A binder for this site on a DED domain-containing protein from Candidatus Lokiarchaeota archaeon had to cover a small hydrophobic patch surrounded by charge. Isoleucine, valine and methionine side chains lay exposed along a target helix, with acidic, basic and amide groups close by. Burying such a patch also strips water from its polar neighbours, which then need suitable partners on the binder.

Target sequence: MFEDNEEVEIEALNLIDRGDDLVAQGKGKKAIDLYERAAQKYLELGSYIKIDELFIKISSIISKFKNNIQATYRLRSIVRKTEELGLKEISAKLLMQLGDLAYKMRDYETAAQSWKQASGHFGDLNDEDFSALSAKLLIKAGEAFERTTTDRDEGERLMIQGVMRINQVDKKYRKEEQRALKLLNMDEYEASAEKFINISNYFNRAFNNLDELSDTPDNGEIMKNIKSRLLHLQGEYLLVGALSLRASENRTFNPRIKQLGNQSLELLKESIDQLKGISDPTKLDKEDILRLTFDTMLLSIVEGMLGEEQLNPLEFLLADIENKIIIKKIKKSKFFQLSERIEQVGIQNSLDELESLSLGHLNKVKNILISLFR

Starting design, a helical minibinder of 72 residues: MNYEGLTEKEILRIVLKNARELVEKAGKIESEELYDLQMQLLALYDNPDSTVEQKIEVNDKIEALIAREEAK

Computed backbone of the complex, before any changes:
């Protein structure tokens, strides 16, 4: 048994060495077969880290093929093999590569089918960290199907499913929020804050998967809206967590409160920047303007909590906005008007107006927020 | 709604496009009722026996609820 495993690993290492030699000679296409055989040897050994490394090498070699048709044939073959071996995450990543390649070739049906299939594999992993990426792949598949003349209805259906899955991202943490509030009501301030921070961390992982697992930049207006929502939720829950620590009146938490506040500030700035990045003003509806101005008000609140003026929230919001209709809508928002009052007379003199507003998730800790500035 | 004079295929295309736009707006609004309506719509698209009329009915409910929430 030990000799058999050691012999299998030696065979795998020899295959890799031969493959590396072929790559060095410019014979990458031949190296792929050797790396695939080495991956099967490591599968017998249960060494999944080595398998992942080998498929990264294979993916890199195929990305350099001059013949795109040959590249698609090779990717399809390898996807089939990895699916047969049950390597779903690897199969999904290869399908993303195939989809991206097909899209560049204007083969929109192949691109759409590849991205739809990748989404299915990520969904089958039952890992919440891939939920947003799985939804993004459905949206990309839908957009690619809409470029076909025969599959536009399937495209719309996938778009609906993808957007609905994104809309569900925050619903998984309703029970955790209720548990955090129960702890807060029991004066378990640190435990409550850690649950709110964990909710923010979930949205952070969802956001990072959208960026880190895709090879293509996403400049779509829908994705900017989704990214803004995820950044907003992260920033808001960190602020709620900081306020929960503040309610303890334990000064040893002051460095942690400052850390959370600074993180919240940066996330809210990024949320605003994502919405400001939408170039077509007809795509910014009433709810977008409300969130944009709400996050600007939150910048003022966070700066007030920190006791530091790091930026001017109103100047940050309005910077580089050229559309006069959008500026007019922004200035009519009650959240923008509160931000103006806070700049003019300070947050302490604005508490009656702040108390009268609906503050989203901050409503759950509104008394703590108001007490902070009294 | 104005579906008069349209084929069933033409109606379905309009209904799908409208549903996409409604679900995009719905995601921006915190509403349990709106979430439940979206889940009903997804179930209809997963059901091969569902009718275009059923999809229109749910679209209309979503649109009405969005309008109510935006008026607040």
């Amino acid at each position: 048994m030990f000799e058999d495993n050691e012999e299998v690993e030696i065979e795998a290492l020899n295959l890799i060495d031969r493959g590396d030699d072929l790559v060095a000679q410019g014979k990458g296409k031949k190296a792929i077969d050797l790396y695939e055989r080495a991956a099967q040897k490591y599968l017998e050994l249960g060494s999944y880290i080595k398998i992942d490394e080998l498929f990264i090498k294979i993916s890199s070699i195929i990305s350099k093929f001059k013949n795109n048709i040959q590249a698609t044939y090779r990717l399809r073959s390898i996807v089939r093999k990895t699916e047969e071996l049950g390597l779903k995450e690897i199969s999904a990543k290869l399908l993303m590569q195939l989809g991206d390649l097909a899209y560049k070739m204007r083969d929109y049906e192949t691109a759409a089918q590849s991205w739809k299939q990748a989404s299915g594999h990520f969904g089958d992993l039952n890992d919440e960290d891939f939920s947003a990426l799985s939804a993004k792949l459905l949206i990309k598949a839908g957009e690619a199907f809409e470029r076909t003349t025969t599959d536009r209805d399937e495209g719309e259906r996938l778009m609906i499913q993808g957007v609905m899955r994104i809309n569900q991202v925050d619903k998984k943490y309703r029970k955790e929020e209720q548990r955090a509030l129960k702890l807060l009501n029991m004066d378990e301030y640190e435990a409550s804050a850690e649950k709110f921070i964990n909710i923010s961390n979930y949205f952070n992982r969802a956001f990072n998967n959208l960026d880190e697992l895709s090879d293509t930049p996403d400049n779509g207006e829908i994705m900017k809206n989704i990214k803004s929502r995820l950044l907003h939720l992260q920033g808001e829950y960190l602020l709620v967590g900081a306020l929960s620590l503040r309610a303890s009146e334990n000064r040893t938490f002051n460095p942690r409160i400052k850390q959370l506040g600074n993180q919240s500030l940066e996330l809210l700035k990024e949320s605003i920047d994502q919405l400001k990045g939408i170039s077509d003003p007809t795509k910014l509806d009433k709810e977008d303007i409300l969130r944009l101005t709400f996050d600007t008000m939150l910048l003022s609140i966070v700066e007030g909590m920190l006791g530091e003026e790091q930026l001017n929230p109103l100047e940050f919001l309005l910077a580089d906005i050229e559309n006069k209709i959008i500026i007019k809508k922004i200035k009519k928002s009650k959240f923008f008007q509160l931000s103006e009052r806070i700049e003019q007379v300070g947050i302490q003199n604005s508490l009656d107006e702040l108390e009268s507003l609906s503050l989203g998730h901050l409503n759950k800790v509104k008394n703590i927020l108001i007490s902070l500035f009294r | 709604m104005n579906y008069e004079g349209l084929t069933e295929k033409e109606i379905l295309r309009i209904v799908l496009k409208n549903a996409r736009e409604l679900v995009e707006k719905a995601g921006k609004i915190e509403s349990e009722e709106l979430y439940d309506l979206q889940m009903q719509l997804l179930a209809l698209y997963d059901n091969p026996d569902s009718t275009v009329e059923q999809k229109i009915e749910v679209n209309d409910k979503i649109e009405a609820l969005i309008a109510r929430e935006e008026a607040k």

All structures and outcomes reported here were computed, and they remain plausible predictions without experimental confirmation. At each step a script made one or more substitutions in the baseline, the best design up to that point. Substitutions always refer to the binder.

## Step 1: Arg20His

Arg20His, in helix 1, gave a far poorer predicted binder than the starting design and was discarded. The arginine had formed salt bridges with target Glu146 and Glu156 while lying against Glu156, Met159 and Ile160. Histidine is shorter and mostly neutral, so it probably could not serve both the acidic pair and the hydrophobic edge. The variant could not be placed reliably on the target, leaving its contacts unknown.

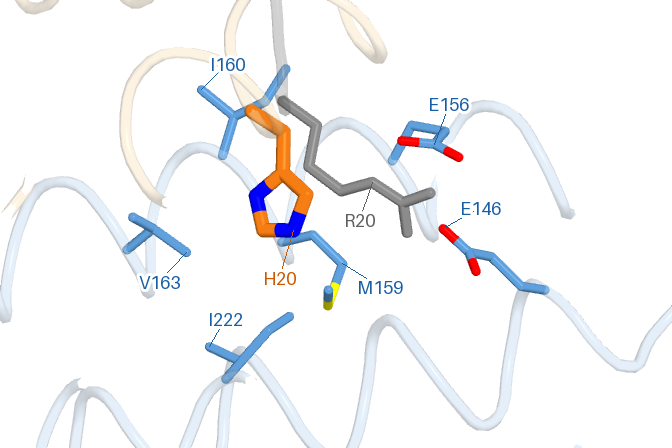
Arg20His laid onto the baseline pose near target Glu146, Glu156, Met159 and Ile160, with the old side chain in gray, the new one in orange and target residues in blue. Each close-up shows one of several predicted models, with close polar atoms joined by dashes; the text follows the consensus of the predictions, so the two can differ.

## Step 2: Arg20Tyr

With Arg20Tyr, predicted affinity was much lower, and the baseline was unchanged. Again no dependable binding arrangement emerged. Tyrosine offers ample surface for packing but no positive charge for target Glu146 and Glu156. Taken together, the histidine and tyrosine results suggested that a ring was no substitute for arginine's charge and flexible reach.

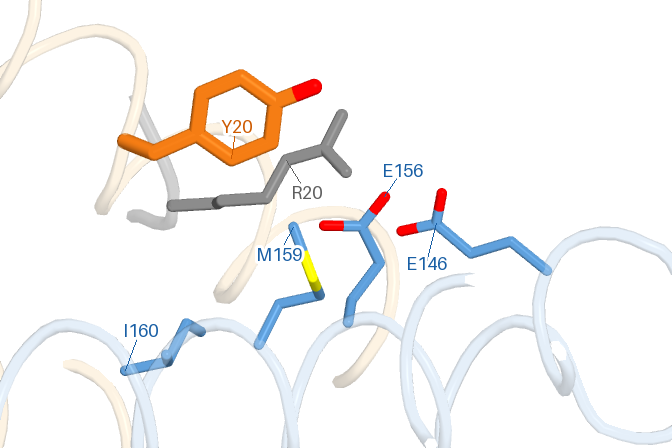
Arg20Tyr superimposed on the baseline pose, with target Glu146, Glu156, Met159 and Ile160.

## Step 3: Tyr35Ser

The helix 2 substitution Tyr35Ser ranked worse and was not retained. The tyrosine had rested against target Gln168 and Lys171, whose side chains offer nonpolar carbon beneath their polar tips. Serine keeps a hydroxyl but is probably too small to cover that surface, although the position of this variant on the target was too uncertain to confirm it.

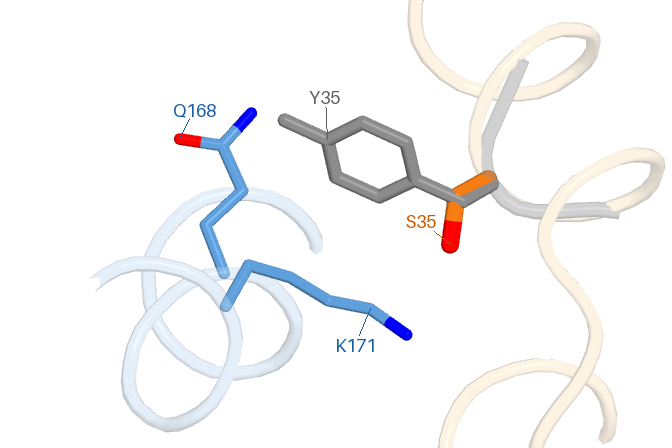
Tyr35Ser overlaid on the baseline pose beside target Gln168 and Lys171.

## Step 4: Glu30Arg

Glu30Arg, in the loop between helices 1 and 2, made the modelled interaction much weaker, so the starting design remained the baseline. The glutamate had formed a salt bridge with target Lys171, whereas the variant had no well-defined placement. In this background, reversing the charge may have turned a useful attraction into repulsion.

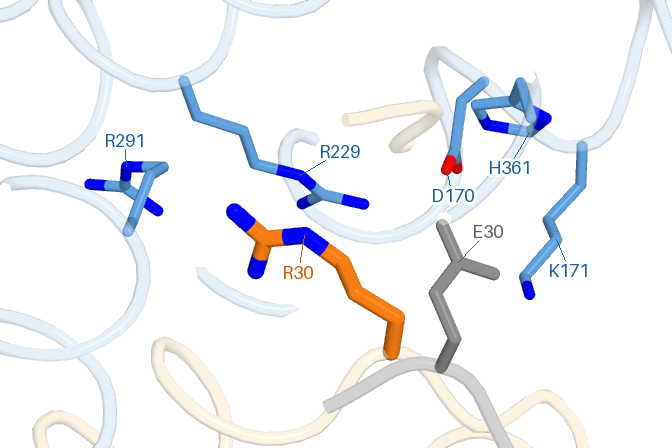
Glu30Arg laid onto the baseline pose among target Asp170, Lys171, Arg229, Arg291 and His361.

## Step 5: Met39Arg

Met39Arg, in helix 2, raised predicted affinity greatly, and the variant became the baseline. Methionine had only grazed target Met164 and Gln168. Arginine formed a hydrogen bond with Gln168, though it also brought its positive charge close to target Lys171.

Neighbouring contacts changed as well. Binder Tyr35 exchanged its packing against target Gln168 for a backbone hydrogen bond, binder Glu32 gained a salt bridge with target Lys171, and binder Tyr45 reached target Met164. A long hydrogen-bond donor appeared to suit this polar rim, and the gain may have reflected better seating of helix 2 as a whole.

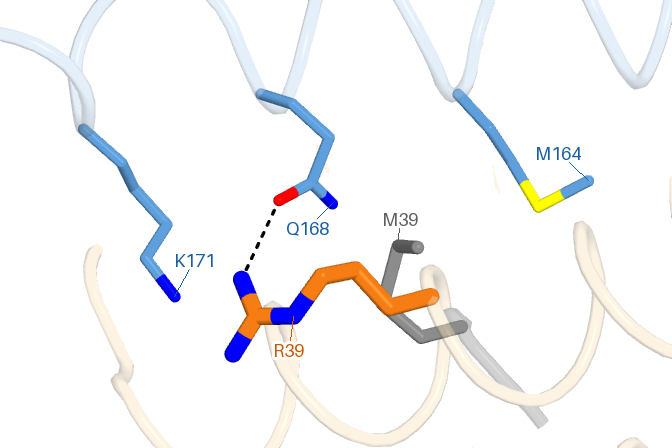
Met39Arg with target Met164, Gln168 and Lys171.

## Step 6: Val23Leu

The Val23Leu variant, altered in helix 1, ranked far below the new baseline and was set aside. Valine had sat against target Ile160, Val163 and Met164, with a backbone hydrogen bond to Asn167. Leucine kept only the Ile160 and Met164 contacts, and the binder moved on the target.

The salt bridge from binder Arg20 to target Glu146 disappeared, as did the hydrogen bonds from binder Tyr35 and Arg39 to target Gln168. Binder Arg13 also approached the like charge of target Arg152. The longer side chain probably could not fit without displacing its surroundings.

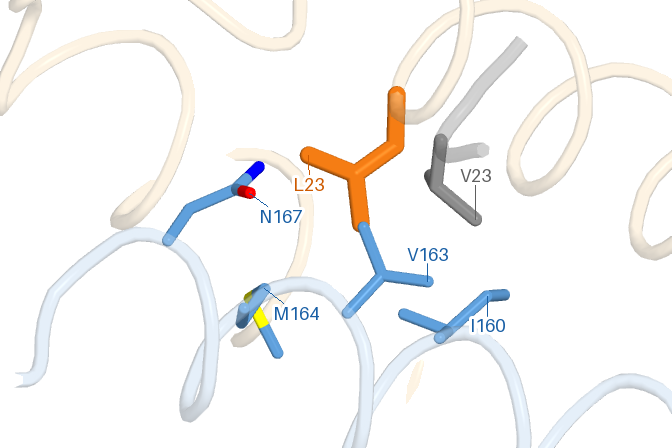
Val23Leu with target Ile160, Val163, Met164 and Asn167.

## Step 7: Glu24Gln

Glu24Gln, in helix 1, produced a better predicted binder and was carried forward. Glutamate had contacted target Val163 and Ile222, while glutamine contacted only Ile222, and binder Arg39 lost its hydrogen bond to target Gln168. The contacts therefore did not explain the improvement. One possibility is that a neutral amide cost less to desolvate beside these hydrophobic residues than a carboxylate did.

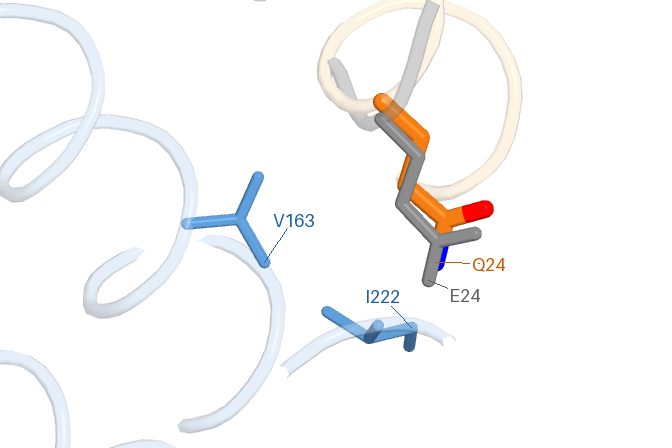
Glu24Gln next to target Val163 and Ile222.

## Step 8: Val23Ile

Predicted affinity fell sharply with Val23Ile, and valine was kept. Isoleucine preserved the contacts with target Val163 and Met164 and the backbone hydrogen bond to Asn167, but no longer met Ile160. Binder Leu16 and Ala19 also parted from target Ile160, and binder Arg20 lost its salt bridge with target Glu146.

New packing of binder Gln24 against target Val163 and a backbone hydrogen bond between binder Lys28 and target His361 did not compensate. Because isoleucine shares valine's β-branching, this result and that for leucine pointed to a tight size limit at position 23.

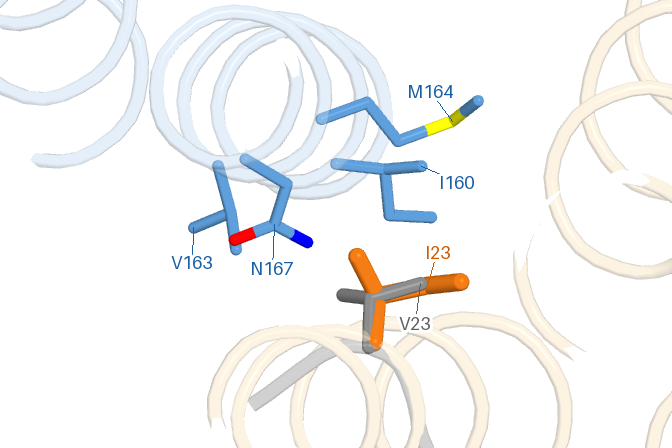
Val23Ile with target Ile160, Val163, Met164 and Asn167.

## Step 9: Asp46Gln

Asp46Gln, in helix 2, ranked far worse and was dropped. Aspartate had made a hydrogen bond with target Gln161 and a salt bridge with Arg165, whereas glutamine merely brushed Gln161. On helix 1, binder Leu16 and Ala19 lost contact with target Ile160, and binder Arg20 no longer lay against target Glu156. The short carboxylate seemed to anchor this end of the interface in a way that a longer, neutral amide could not.

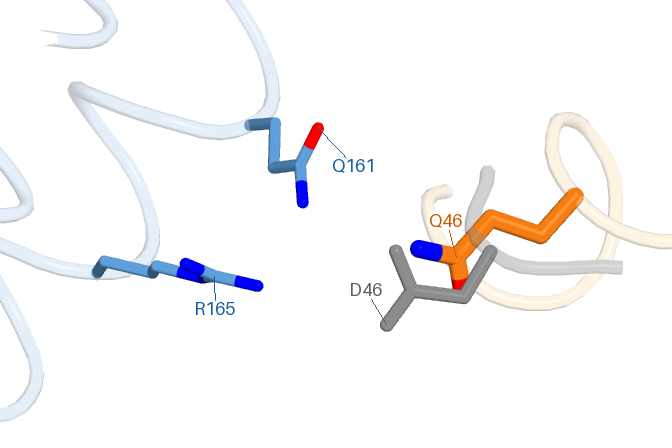
Asp46Gln beside target Gln161 and Arg165.

## Step 10: Leu12Tyr, Asn18Glu, Glu30Arg and Leu65Glu

Together, Leu12Tyr, Asn18Glu, Glu30Arg and Leu65Glu strengthened the modelled interaction, and all four entered the baseline. In helix 1, Tyr12 made a marginal contact with target Arg157 where leucine had made no steady one. Position 18 in the same helix and position 65 in helix 3 had no persistent target contact before or after.

By this stage binder Glu30 was paired with target Arg174 but lay near the like charge of Asp170. Arg30 instead rested on target Leu233 and formed a hydrogen bond with His361, and binder Tyr35 gained packing against target Asn167. The glutamate's altered surroundings may explain why a substitution so costly in step 4 was now tolerated, but this step could not assign the gain to any one change.

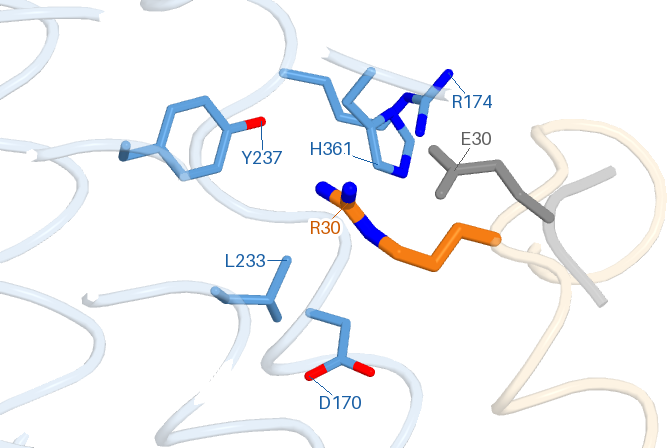
Glu30Arg among target Asp170, Arg174, Leu233, Tyr237 and His361.

## Step 11: Arg30Glu

The reversion Arg30Glu left predicted affinity essentially unchanged, and the baseline kept arginine. In place of arginine's contacts with target Leu233 and His361, glutamate lay against His361 and formed a salt bridge with Lys364, close to the like charge of Glu177. The loop could apparently find partners for either charge. This implied that the gain in step 10 owed more to one or more of the other three substitutions, although their sparse contacts did not show how.

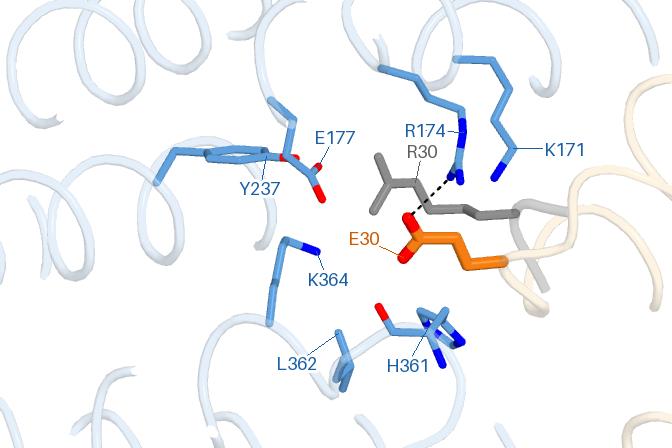
Arg30Glu with target residues including Arg174, Glu177, His361 and Lys364.

## Step 12: Leu16Tyr

Leu16Tyr, in helix 1, ranked about level with the baseline and was not adopted. Tyrosine retained leucine's contacts with target Glu156, Arg157 and Ile160 but not with Asp153. Binder Arg30 gained packing and a salt bridge with target Asp170, to which binder Tyr35 also formed a hydrogen bond. Meanwhile, packing was lost between binder Arg13 and target Asp153, and between binder Tyr45 and target Met164. The position seemed to have room for a ring, with gains and losses roughly cancelling.

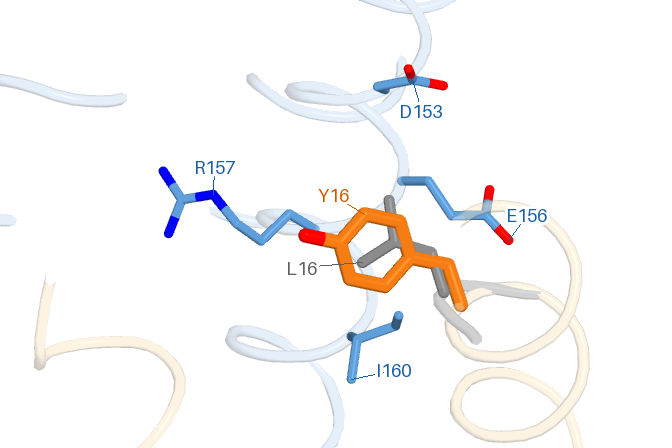
Leu16Tyr with target Asp153, Glu156, Arg157 and Ile160.

## Step 13: Arg13Lys, Ala26Glu, Glu32Trp and Leu42Val

Combining Arg13Lys, Ala26Glu, Glu32Trp and Leu42Val yielded a much poorer predicted binder, and none was kept. In helix 1, Arg13 had formed a salt bridge with target Asp153, and Ala26 had lightly touched target Asn167. In helix 2, Glu32 had paired with target Arg174, and Leu42 had nestled against target Gln161, Met164 and Arg165.

No trustworthy complex was obtained for the variant. Losing the Glu32 charge and shortening the side chain over target Met164 were both plausible causes, but the four effects could not be separated.

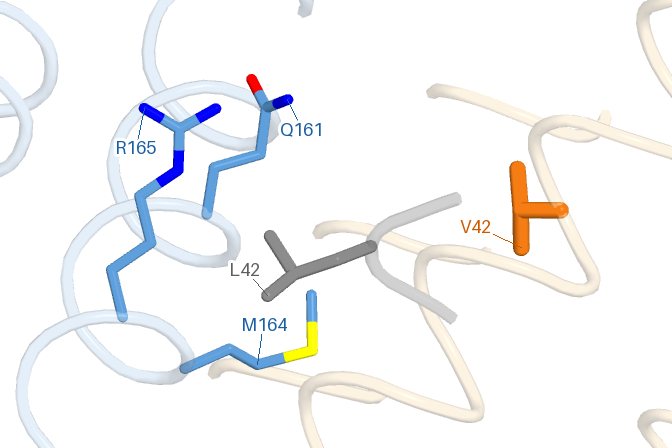
Leu42Val superimposed on the baseline pose, with target Gln161, Met164 and Arg165.

## Step 14: Tyr12Asp, Ala19Val, Gln24Asn and Asp46Glu

After Tyr12Asp, Ala19Val, Gln24Asn and Asp46Glu, the modelled interaction was far weaker, and the baseline stood. Binder Asp12 still only skimmed target Arg157, and Val19, like alanine, contacted target Ile160. The shorter Asn24 lost target Ile222 and scarcely reached Val163. Binder Glu46 kept the salt bridge with target Arg165 but lost the hydrogen bond to Gln161.

Binder Leu16, Arg20 and Val23 lost packing against target Asp153, Met159 and Ile160, respectively. New hydrogen bonds from binder Tyr35 to target Asp170 and Arg174, and a salt bridge from binder Asp36 to target Lys171, did not rescue the design. Added bulk at position 19 or 46 may have disturbed the fit, but no substitution was tested alone.

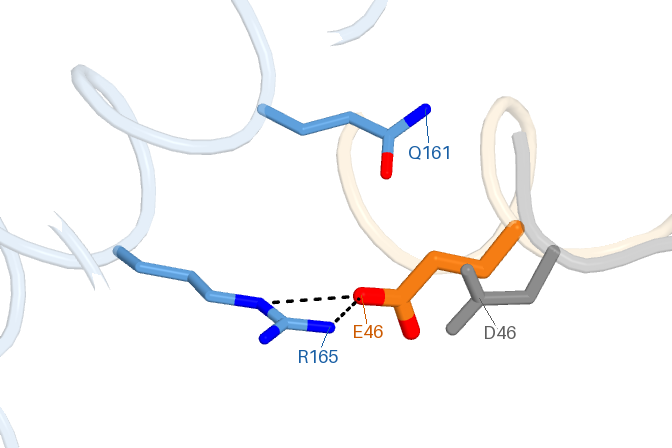
Asp46Glu beside target Gln161 and Arg165.

## The resulting design

The best design was that of step 10, which ranked far better than the start and had a confidently predicted interface. It carried Leu12Tyr, Asn18Glu, Glu24Gln, Glu30Arg, Met39Arg and Leu65Glu.

Final sequence: MNYEGLTEKEIYRIVLKEARELVQKAGKIRSEELYDLQRQLLALYDNPDSTVEQKIEVNDKIEAEIAREEAK

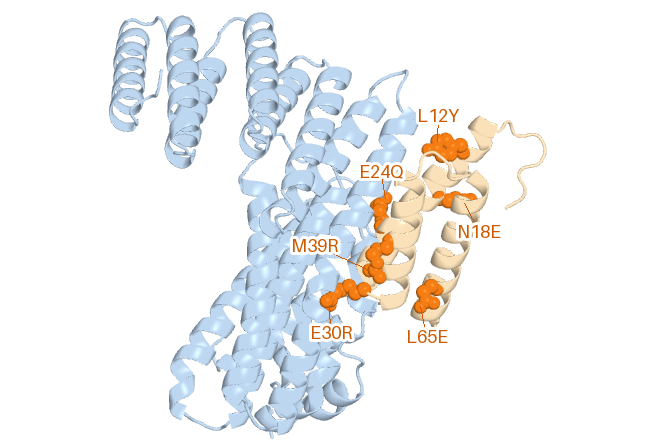
The whole final complex, with the target in pale blue, the binder in pale orange and side chains that differ from the start as orange spheres.

## What the predictions favored

The predictions favored a close hydrophobic fit over target Ile160, Val163 and Met164, supplied by binder Leu16, Ala19, Val23, Leu41, Leu42 and Tyr45. Position 23 called for the compact valine, whereas position 16 accepted leucine or tyrosine. At position 35, tyrosine was preferred to serine.

Around that core, the favored side chains matched the local chemistry: arginine at binder position 20 for target Glu146 and Glu156, aspartate at 46 for target Gln161 and Arg165, arginine at 39 near target Gln168, and neutral glutamine at 24 against target Ile222. Further salt bridges, never tested individually, joined binder Arg13 to target Asp153, binder Lys28 to target Asp285 and Asp288, and binder Glu32 to target Arg174.

The predictions argued against enlarging Val23, replacing Arg20 with a ring, neutralizing and lengthening Asp46, or removing the ring of Tyr35. Binder position 30 accepted either charge only in the improved background, so a preference found there needed rechecking once the rest of the interface had changed.